Interviewer: A phenylalanine in a loop is the only aromatic residue at this site on ribulose-phosphate 3-epimerase from an Armatimonadota bacterium.

The target is: MVAIAPSIICADFSRLGEEVKALEAAGADLIHFDVMDGHFVPNITLGVLVVEALREHTDLPFETHLMVREPDPIIEQFIISGSSRVIVHAEACTHLLRTLQLIKSFETVETGVALNPATPISAIEPILEYVDQVTVMTVNPGFAGQPFIESMLRKIEALRLLIDARGTTTQIEMDGGLSPDNIRAIVNAGATVVVGGGSSVFVNGMDYPAAIAELRRMAQ

Our 63-residue minibinder starts as: DKKKYQLNMYRALKKMSHEEIEELFEEVSRMVEEIGDDDDEASKLLREFYRFVKWALRKSERR

Co-folded model of the target and the binder:
């Protein structure tokens, strides 16, 4: 069964504690934090203080998506504030392997690598054994509301084949433009985690139980 | 489950007083010195715990 990771940037920031409790009660599998620095992407969203503030409001795992240029100096802060998976962008790390080893120095924390739409899976192929999750961006990062890029289905398929051929337990996450209409194709392509946003989880009055139930029904 | 271990560790430290965290930090610092460069799983988890206790100590100093 596919894991659903709602992105907190789509929630009501005036009541985030209530939002994460509602998402947990609605059947979300983990919480996804989109961190943007204004350099890697042209927006600034949230930092360590938000992760720290929310840790006590849910038992769900936290994954932190660092859309941050050269993130090494801030990784530890996100881990000790409550993140158990840290996702860096391959394009944002001059020394990607060193960055992954830094994350792996925490035995309780998983590594993630995100790939922008134009970045090929060959960018992480040599170091796949250091990667617990690959996030395939299915929109350009940095803006909400973008449509799903259909050609990324072939990238997800190719990544699934690579992972299976190498025999690793690496998960495939998709991030961007998830909807009830495309979730089945995304799961069939080989994704095991889907990020929920404004076209999937945060829809029509924020009825999270109904939205998540619809996604699970359509994923079948 | 490593994710559950991390969360439990975080929560336990948040409940402790500054004085309790100071005592724990001293004890864990000694244990880390004793294991030196040992690289087994228990030693790695102890070093990780040390990093969390150090963070907790810093946070508790602001109370």
């Amino acid at each position: 069964m596919v894991a659903i990771a709602p992105s907190i940037i789509c929630a009501d920031f005036s009541r985030l504690g209530e939002e994460v409790k509602a998402l947990e009660a609605a059947g979300a599998d983990l919480i996804h934090f989109d961190v943007m620095d204004g350099h890697f992407v042209p927006n600034i969203t949230l930092g360590v203080l938000v992760v720290e503030a929310l840790r006590e409001h849910t038992d769900l795992p936290f994954e932190t998506h660092l859309m941050v240029r050269e993130p090494d100096p801030i990784i530890e802060q996100f881990i000790i504030s409550g993140s158990s998976r840290v996702i860096v962008h391959a394009e944002a790390c001059t020394h990607l392997l060193r960055t992954l080893q830094l994350i792996k120095s925490f035995e309780t924390v998983e590594t993630g690598v995100a790939l922008n739409p134009a970045t090929p899976i060959s960018a992480i192929e040599p170091i796949l054994e250091y990667v617990d999750q690959v996030t395939v961006m299915t929109v350009n990062p940095g803006f909400a509301g973008q449509p799903f890029i259909e050609s990324m289905l072939r990238k997800i398929e190719a990544l699934r084949l690579l992972i299976d051929a190498r025999g690793t337990t690496t998960q495939i996450e998709m991030d961007g433009g998830l909807s009830p209409d495309n979730i089945r194709a995304i799961v069939n392509a080989g994704a095991t985690v889907v990020v929920g946003g404004g076209s999937s989880v945060f829809v029509n009055g924020m009825d999270y139980p109904a939205a998540i139930a619809e996604l699970r029904r359509m994923a079948q | 489950d490593k994710k559950k271990y991390q969360l439990n560790m975080y929560r336990a430290l948040k409940k402790m007083s500054h004085e309790e965290i100071e005592e724990l930090f001293e004890e864990v610092s000694r244990m880390v010195e004793e294991i030196g460069d040992d690289d087994d799983e228990a030693s790695k988890l102890l070093r990780e715990f040390y990093r969390f206790v150090k963070w907790a100590l810093r946070k508790s100093e602001r109370r």

What kind of evidence do we have?

Designer: Every structure and binding outcome here is computed, with nothing measured.

Interviewer: Is binding preserved, improved or reduced by Gln6→His + Tyr10→Val in the binder?

Designer: Greatly improved, in the prediction. The starting design has no reliable placement, whereas this mutant settles its first helix against the target. His6 hydrogen-bonds to the backbone of target Ile79 and Ser83 and nestles among those residues, Gly82, Ser84 and Thr108. Val10 rests on target Gly82, where a compact side chain plausibly allows a close approach. The mutations share the credit, and this becomes the parent sequence.

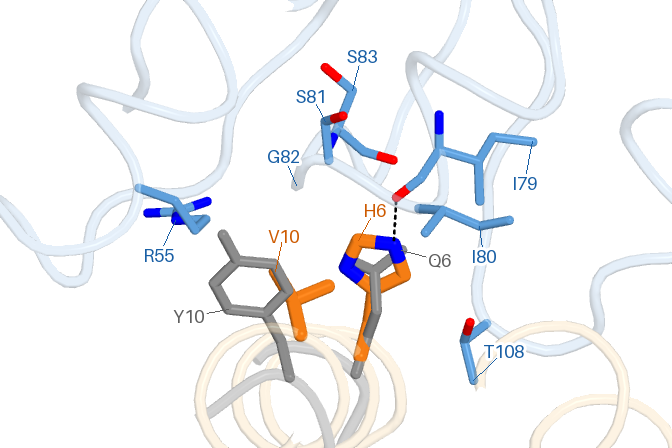
Gln6→His + Tyr10→Val near target Ile79, Gly82, Ser83 and Thr108, with old side chains gray, new ones orange and target residues blue. Throughout, dashed lines are the polar contacts of just the one model drawn; the description keeps to bonds found in a majority of the models.

Interviewer: How would you rate Leu45→Phe + Phe52→Tyr?

Designer: Harmful, the prediction says. Both sit in the binder's third helix. Leu45 leans on target Glu107, but Phe45 finds no lasting contact. Phe52 lies against target Ile79, Ile80 and Phe106, and tyrosine loses Ile79, perhaps because its hydroxyl suits that greasy patch poorly. Either mutation could be responsible, and neither is kept.

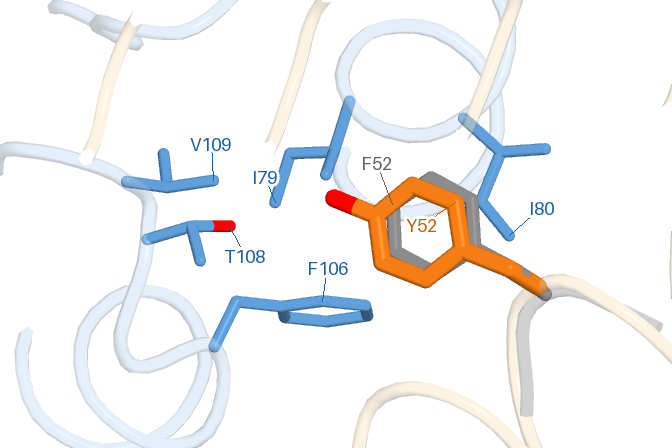
Phe52→Tyr beside target Ile79, Ile80 and Phe106.

Interviewer: Does Lys2→Gln + His6→Ile cost us anything?

Designer: Yes, a great deal of predicted binding, and the mutant has no dependable pose. In the parent sequence, Lys2 forms a salt bridge with target Glu107 and a hydrogen bond to its backbone. Glutamine lacks the charge for that bridge, and isoleucine's side chain cannot make His6's hydrogen bonds. Both losses may count.

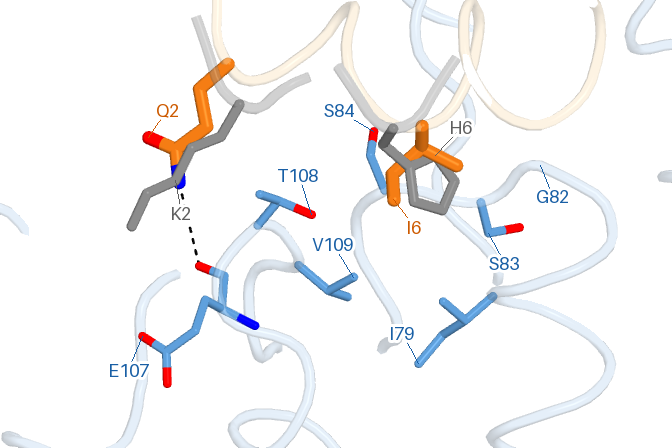
Lys2→Gln + His6→Ile near target Ile79, Ser83, Glu107 and Thr108.

Interviewer: Tighter or looser after Lys14→Gly + Glu48→Gln?

Designer: Much looser, as modelled, again without a convincing placement. Lys14, in the first helix, reaches the backbone of target Glu52 and lies against Glu56. Glycine removes that reach and may weaken the helix. Glu48, in the third helix, touches target Phe106 and hydrogen-bonds with Glu107 and Thr108. Glutamine looks the milder change, but their effects can't be separated.

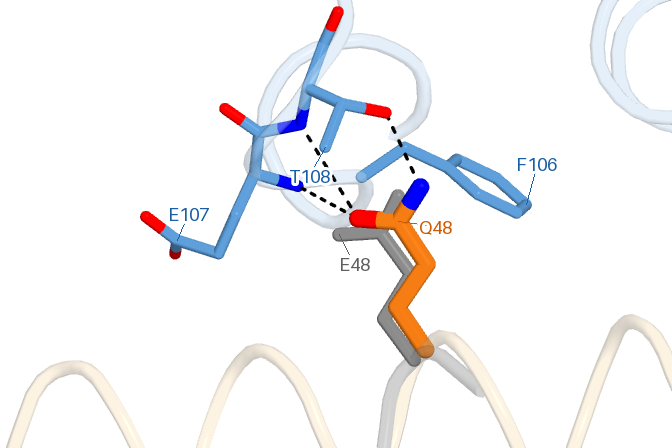
Glu48→Gln beside target Phe106, Glu107 and Thr108.

Interviewer: Suppose I introduce Tyr5→Ile + Glu48→Thr. What happens to binding?

Designer: Predicted binding increases, and both mutations enter the parent sequence. Ile5, in the first helix, touches target Thr108 as tyrosine does. Thr48 keeps the contact with target Phe106 and the bond to Glu107's backbone, but lets go of Thr108, which now hydrogen-bonds with binder His6. Removing a negative charge near target Glu107 may help, though the gain belongs to the pair.

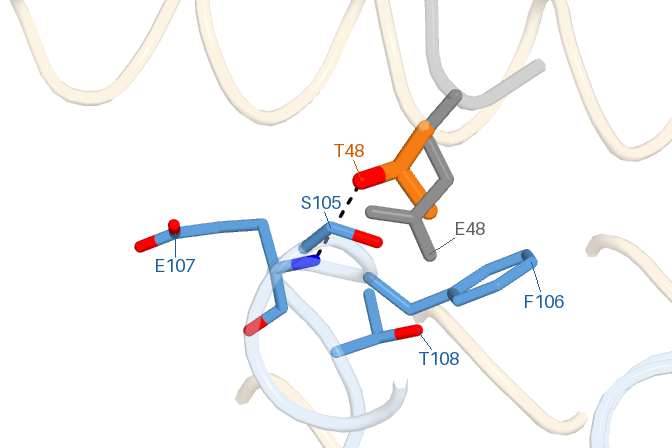
Glu48→Thr next to target Ser105, Phe106, Glu107 and Thr108.

Interviewer: Does Trp55→Tyr preserve, improve or reduce binding?

Designer: It roughly preserves predicted binding. Binder Trp55, in the third helix, hydrogen-bonds to target Glu76 and covers Gln77 and Ile80. Tyrosine still covers those two but loses Glu76, and binder Arg51 loses its salt bridge to that glutamate too. I infer that the aromatic cover matters more than the polar links. With no gain, tryptophan stays.

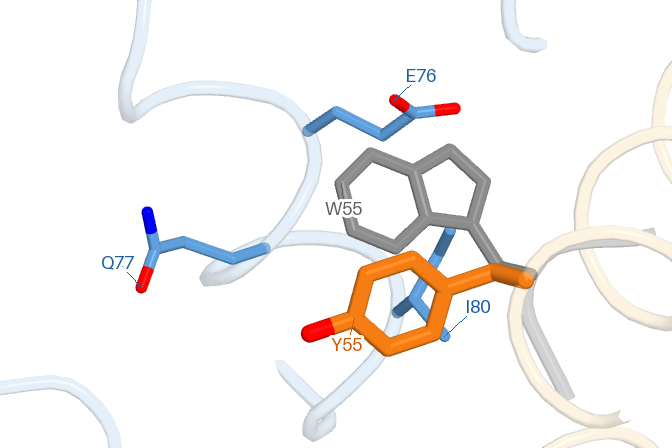
Trp55→Tyr against target Glu76, Gln77 and Ile80.

Interviewer: What is your rating of Lys44→Gln + Thr48→Trp?

Designer: Very harmful, by prediction. Lys44, in the third helix, lies against target Glu107, while neutral glutamine makes no stable contact. Trp48 spreads over target Phe106, Glu107 and Thr108 but lacks threonine's backbone hydrogen bond. Binder Lys2 also loses its salt bridge, and His6 slips off target Gly82. The bulky ring may displace the binder, though the lost charge could matter as well.

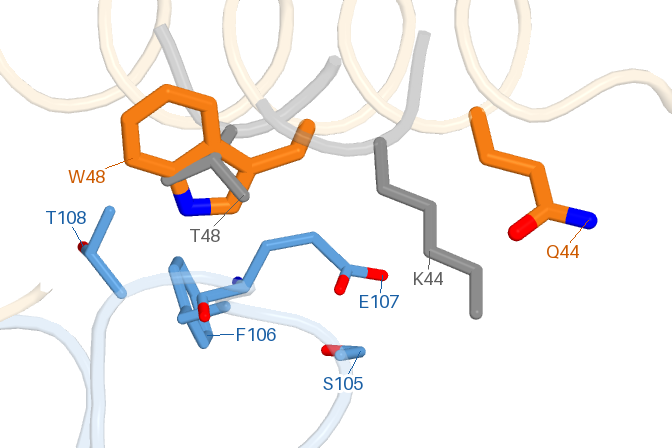
Lys44→Gln + Thr48→Trp along the target loop from Ser105 to Thr108.

Interviewer: Is there a price for Asp38→Ala?

Designer: No real cost; computed binding holds. Position 38 is in a binder loop, and neither side chain engages the target consistently. Binder Val10 loses a contact with target Arg55, apparently with little consequence. The parent sequence keeps its aspartate.

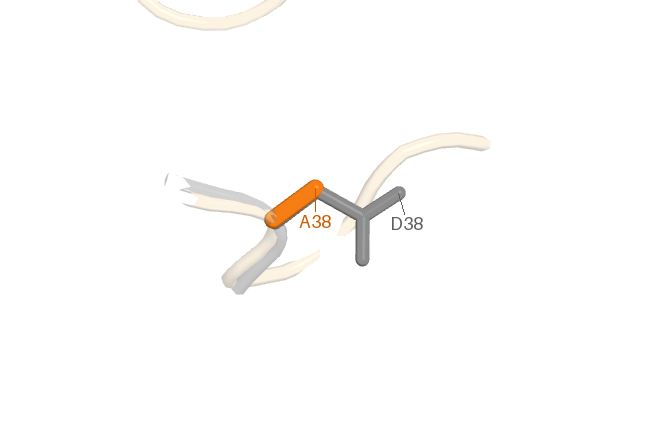
Asp38→Ala, with no target residue near enough to be drawn.

Interviewer: Is Trp55→Tyr + Glu61→Arg tighter or looser?

Designer: Neither, really, in the prediction. Tyr55 again keeps target Gln77 and Ile80 while the links to Glu76 disappear. Binder position 61, late in the third helix, has no persistent partner with either charge, which probably explains why the reversal adds nothing. Neither mutation is carried forward.

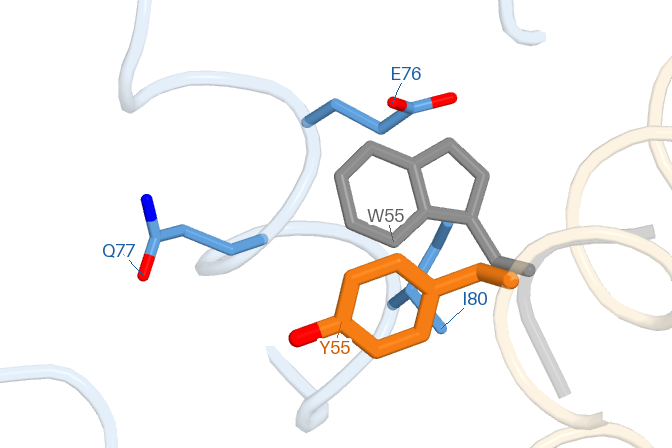
Trp55→Tyr alongside target Glu76, Gln77 and Ile80.

Interviewer: If I make Ile5→Ser + His6→Tyr, what does binding do?

Designer: It is predicted to fall sharply, leaving no trustworthy pose. Serine offers less surface than Ile5 for resting on target Thr108. Tyrosine is longer than histidine and has no ring nitrogens, so it probably can't reproduce the bonds to target Ile79, Ser83 and Thr108. This mutant doesn't tell us which matters more.

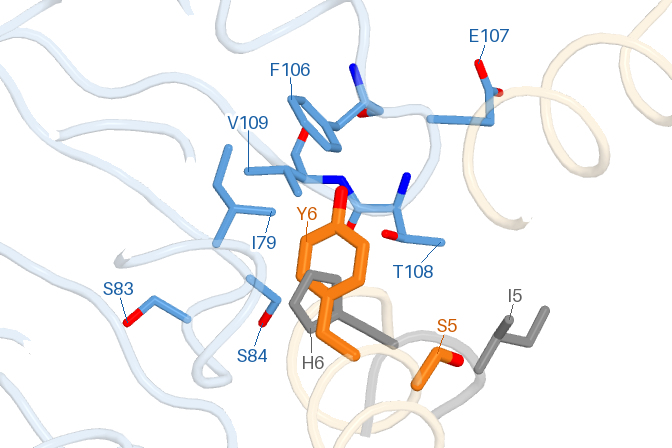
Ile5→Ser + His6→Tyr laid onto the parent sequence's pose, near target Ile79, Ser83 and Thr108.

Interviewer: And His6→Gln alone: preserved, improved or reduced?

Designer: Strongly reduced, according to the model. Glutamine still hydrogen-bonds to the backbone of target Ile79 and Ser83. However, it loses the snug fit against Ile79, Gly82 and Ser83, along with the hydrogen bond to Thr108. Binder Ile5, Val10 and Leu45 shed contacts too. So the backbone bonds seem insufficient, and histidine's flat, rigid ring probably supplies shape as well as polarity.

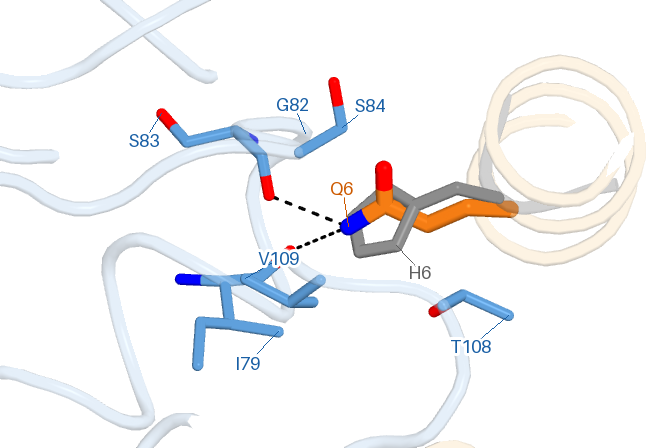
His6→Gln among target Ile79, Gly82, Ser83, Ser84 and Thr108.

Interviewer: How does His6→Thr + Lys14→Ser rate?

Designer: Very harmful, most likely, as the prediction no longer settles on a pose. Threonine is polar but probably too short to span His6's partners, and serine can't match Lys14's reach toward target Glu52 and Glu56. The glutamine mutant suggests that losing histidine could be enough, so Lys14's own importance stays uncertain.

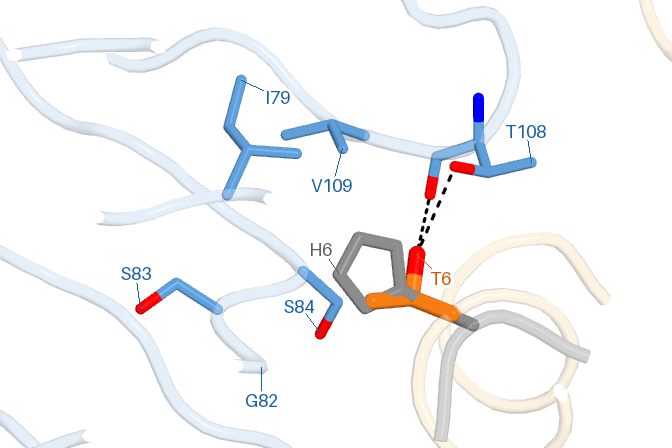
His6→Thr near target Ile79, Gly82, Ser83 and Thr108.

Interviewer: Do we give anything up with Arg11→His?

Designer: Yes, the predicted loss is large. From the first helix, Arg11 makes salt bridges with target Glu56 and Asp59 and hydrogen-bonds to the backbone of Arg55 and Thr58. Histidine, shorter and mostly neutral, retains only the bond to Arg55. This acidic patch seems to want a long, positive side chain, even with the target's own arginine close by.

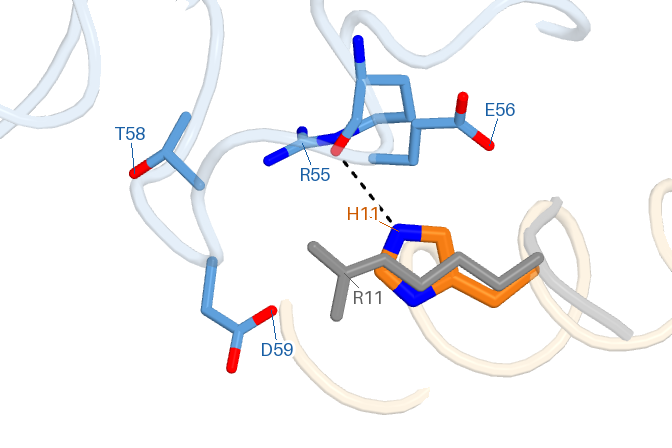
Arg11→His facing target Arg55, Glu56, Thr58 and Asp59.

Interviewer: Would Lys44→Arg be tighter or looser?

Designer: Tighter, as computed. Lysine only lies against target Glu107, whereas arginine keeps that contact and adds a salt bridge. The charge is unchanged, so the benefit probably comes from arginine's longer reach and broad tip, which pairs well with a carboxylate. Arg44 joins the parent sequence.

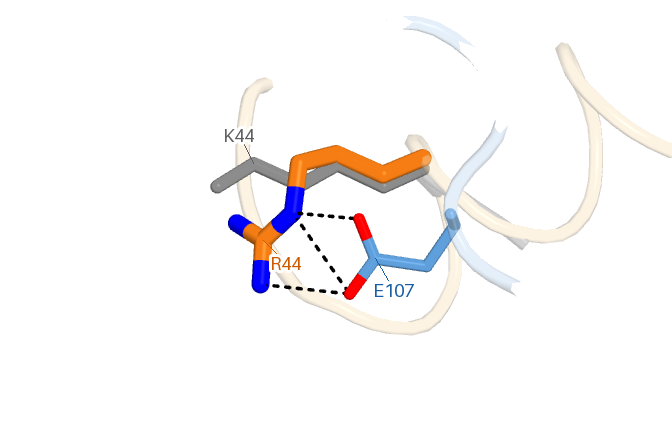
Lys44→Arg beside target Glu107.

Interviewer: Say I introduce Phe52→Trp. What becomes of binding?

Designer: It decreases steeply in the prediction. Tryptophan touches the same target residues as phenylalanine, Ile79, Ile80 and Phe106, so those contacts don't explain the drop. Elsewhere, binder Lys2 trades its salt bridge with target Glu107 for a backbone bond, and Thr48 shifts its hydrogen bond from target Glu107 to Ser105. The larger ring may nudge the binder out of register. Phenylalanine stays.

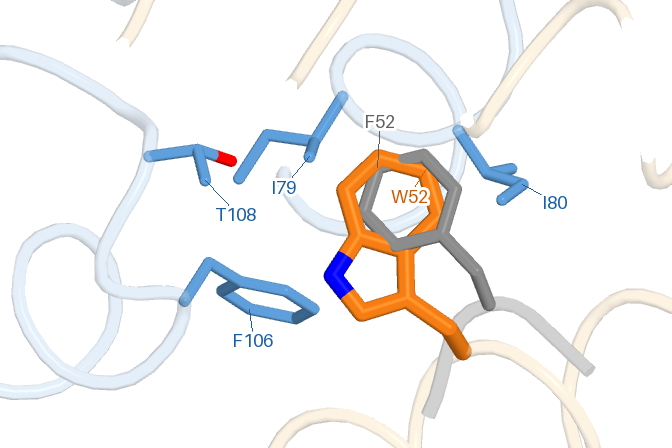
Phe52→Trp against target Ile79, Ile80 and Phe106.

Interviewer: Is binding preserved, improved or reduced with Val10→Ser?

Designer: Predicted binding is much reduced. Valine sits against target Arg55 and Gly82. Serine keeps Arg55 and gains a hydrogen bond to the backbone of target Ile80, but leaves Gly82, while binder Phe52 loses target Phe106. The new bond apparently can't make up for the lost nonpolar fit.

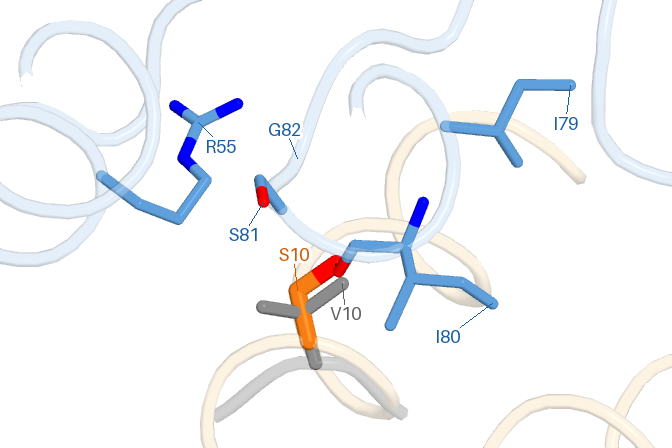
Val10→Ser near target Arg55, Ile80 and Gly82.

Interviewer: Which design comes out best overall?

Designer: The one carrying Tyr5→Ile + Gln6→His + Tyr10→Val + Lys44→Arg + Glu48→Thr. It is predicted to bind far better than the start, with a confidently modelled interface.

Its sequence is: DKKKIHLNMVRALKKMSHEEIEELFEEVSRMVEEIGDDDDEASRLLRTFYRFVKWALRKSERR

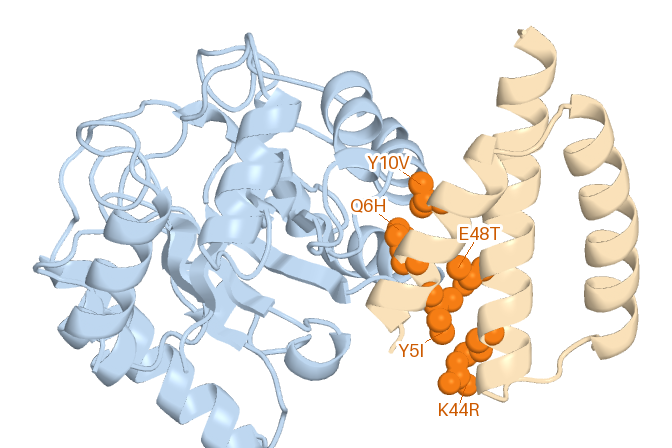
The whole final complex, with the target pale blue, the binder pale orange and side chains that differ from the start as orange spheres.

Interviewer: So what does this target want from a binder?

Designer: On the binder's first helix, the predictions favor histidine at 6, fitted between the target's Ile79 to Ser84 stretch and Thr108. They favor a compact nonpolar residue at 10, over target Gly82, and arginine at 11 for target Glu56 and Asp59.

On the third helix, they favor arginine at 44 for target Glu107, which binder Lys2 also pairs with, and phenylalanine at 52 against target Ile79, Ile80 and Phe106. Position 55 accepts tryptophan or tyrosine. Ile5 and Thr48 are favored, but only as a pair.

They argue against replacing His6, making position 10 polar, shortening Arg11 or enlarging Phe52, and, less certainly, against bulk at 48 or removing positive charge near target Glu107. The mutations at binder positions 38 and 61, away from the interface, offer no predicted gain.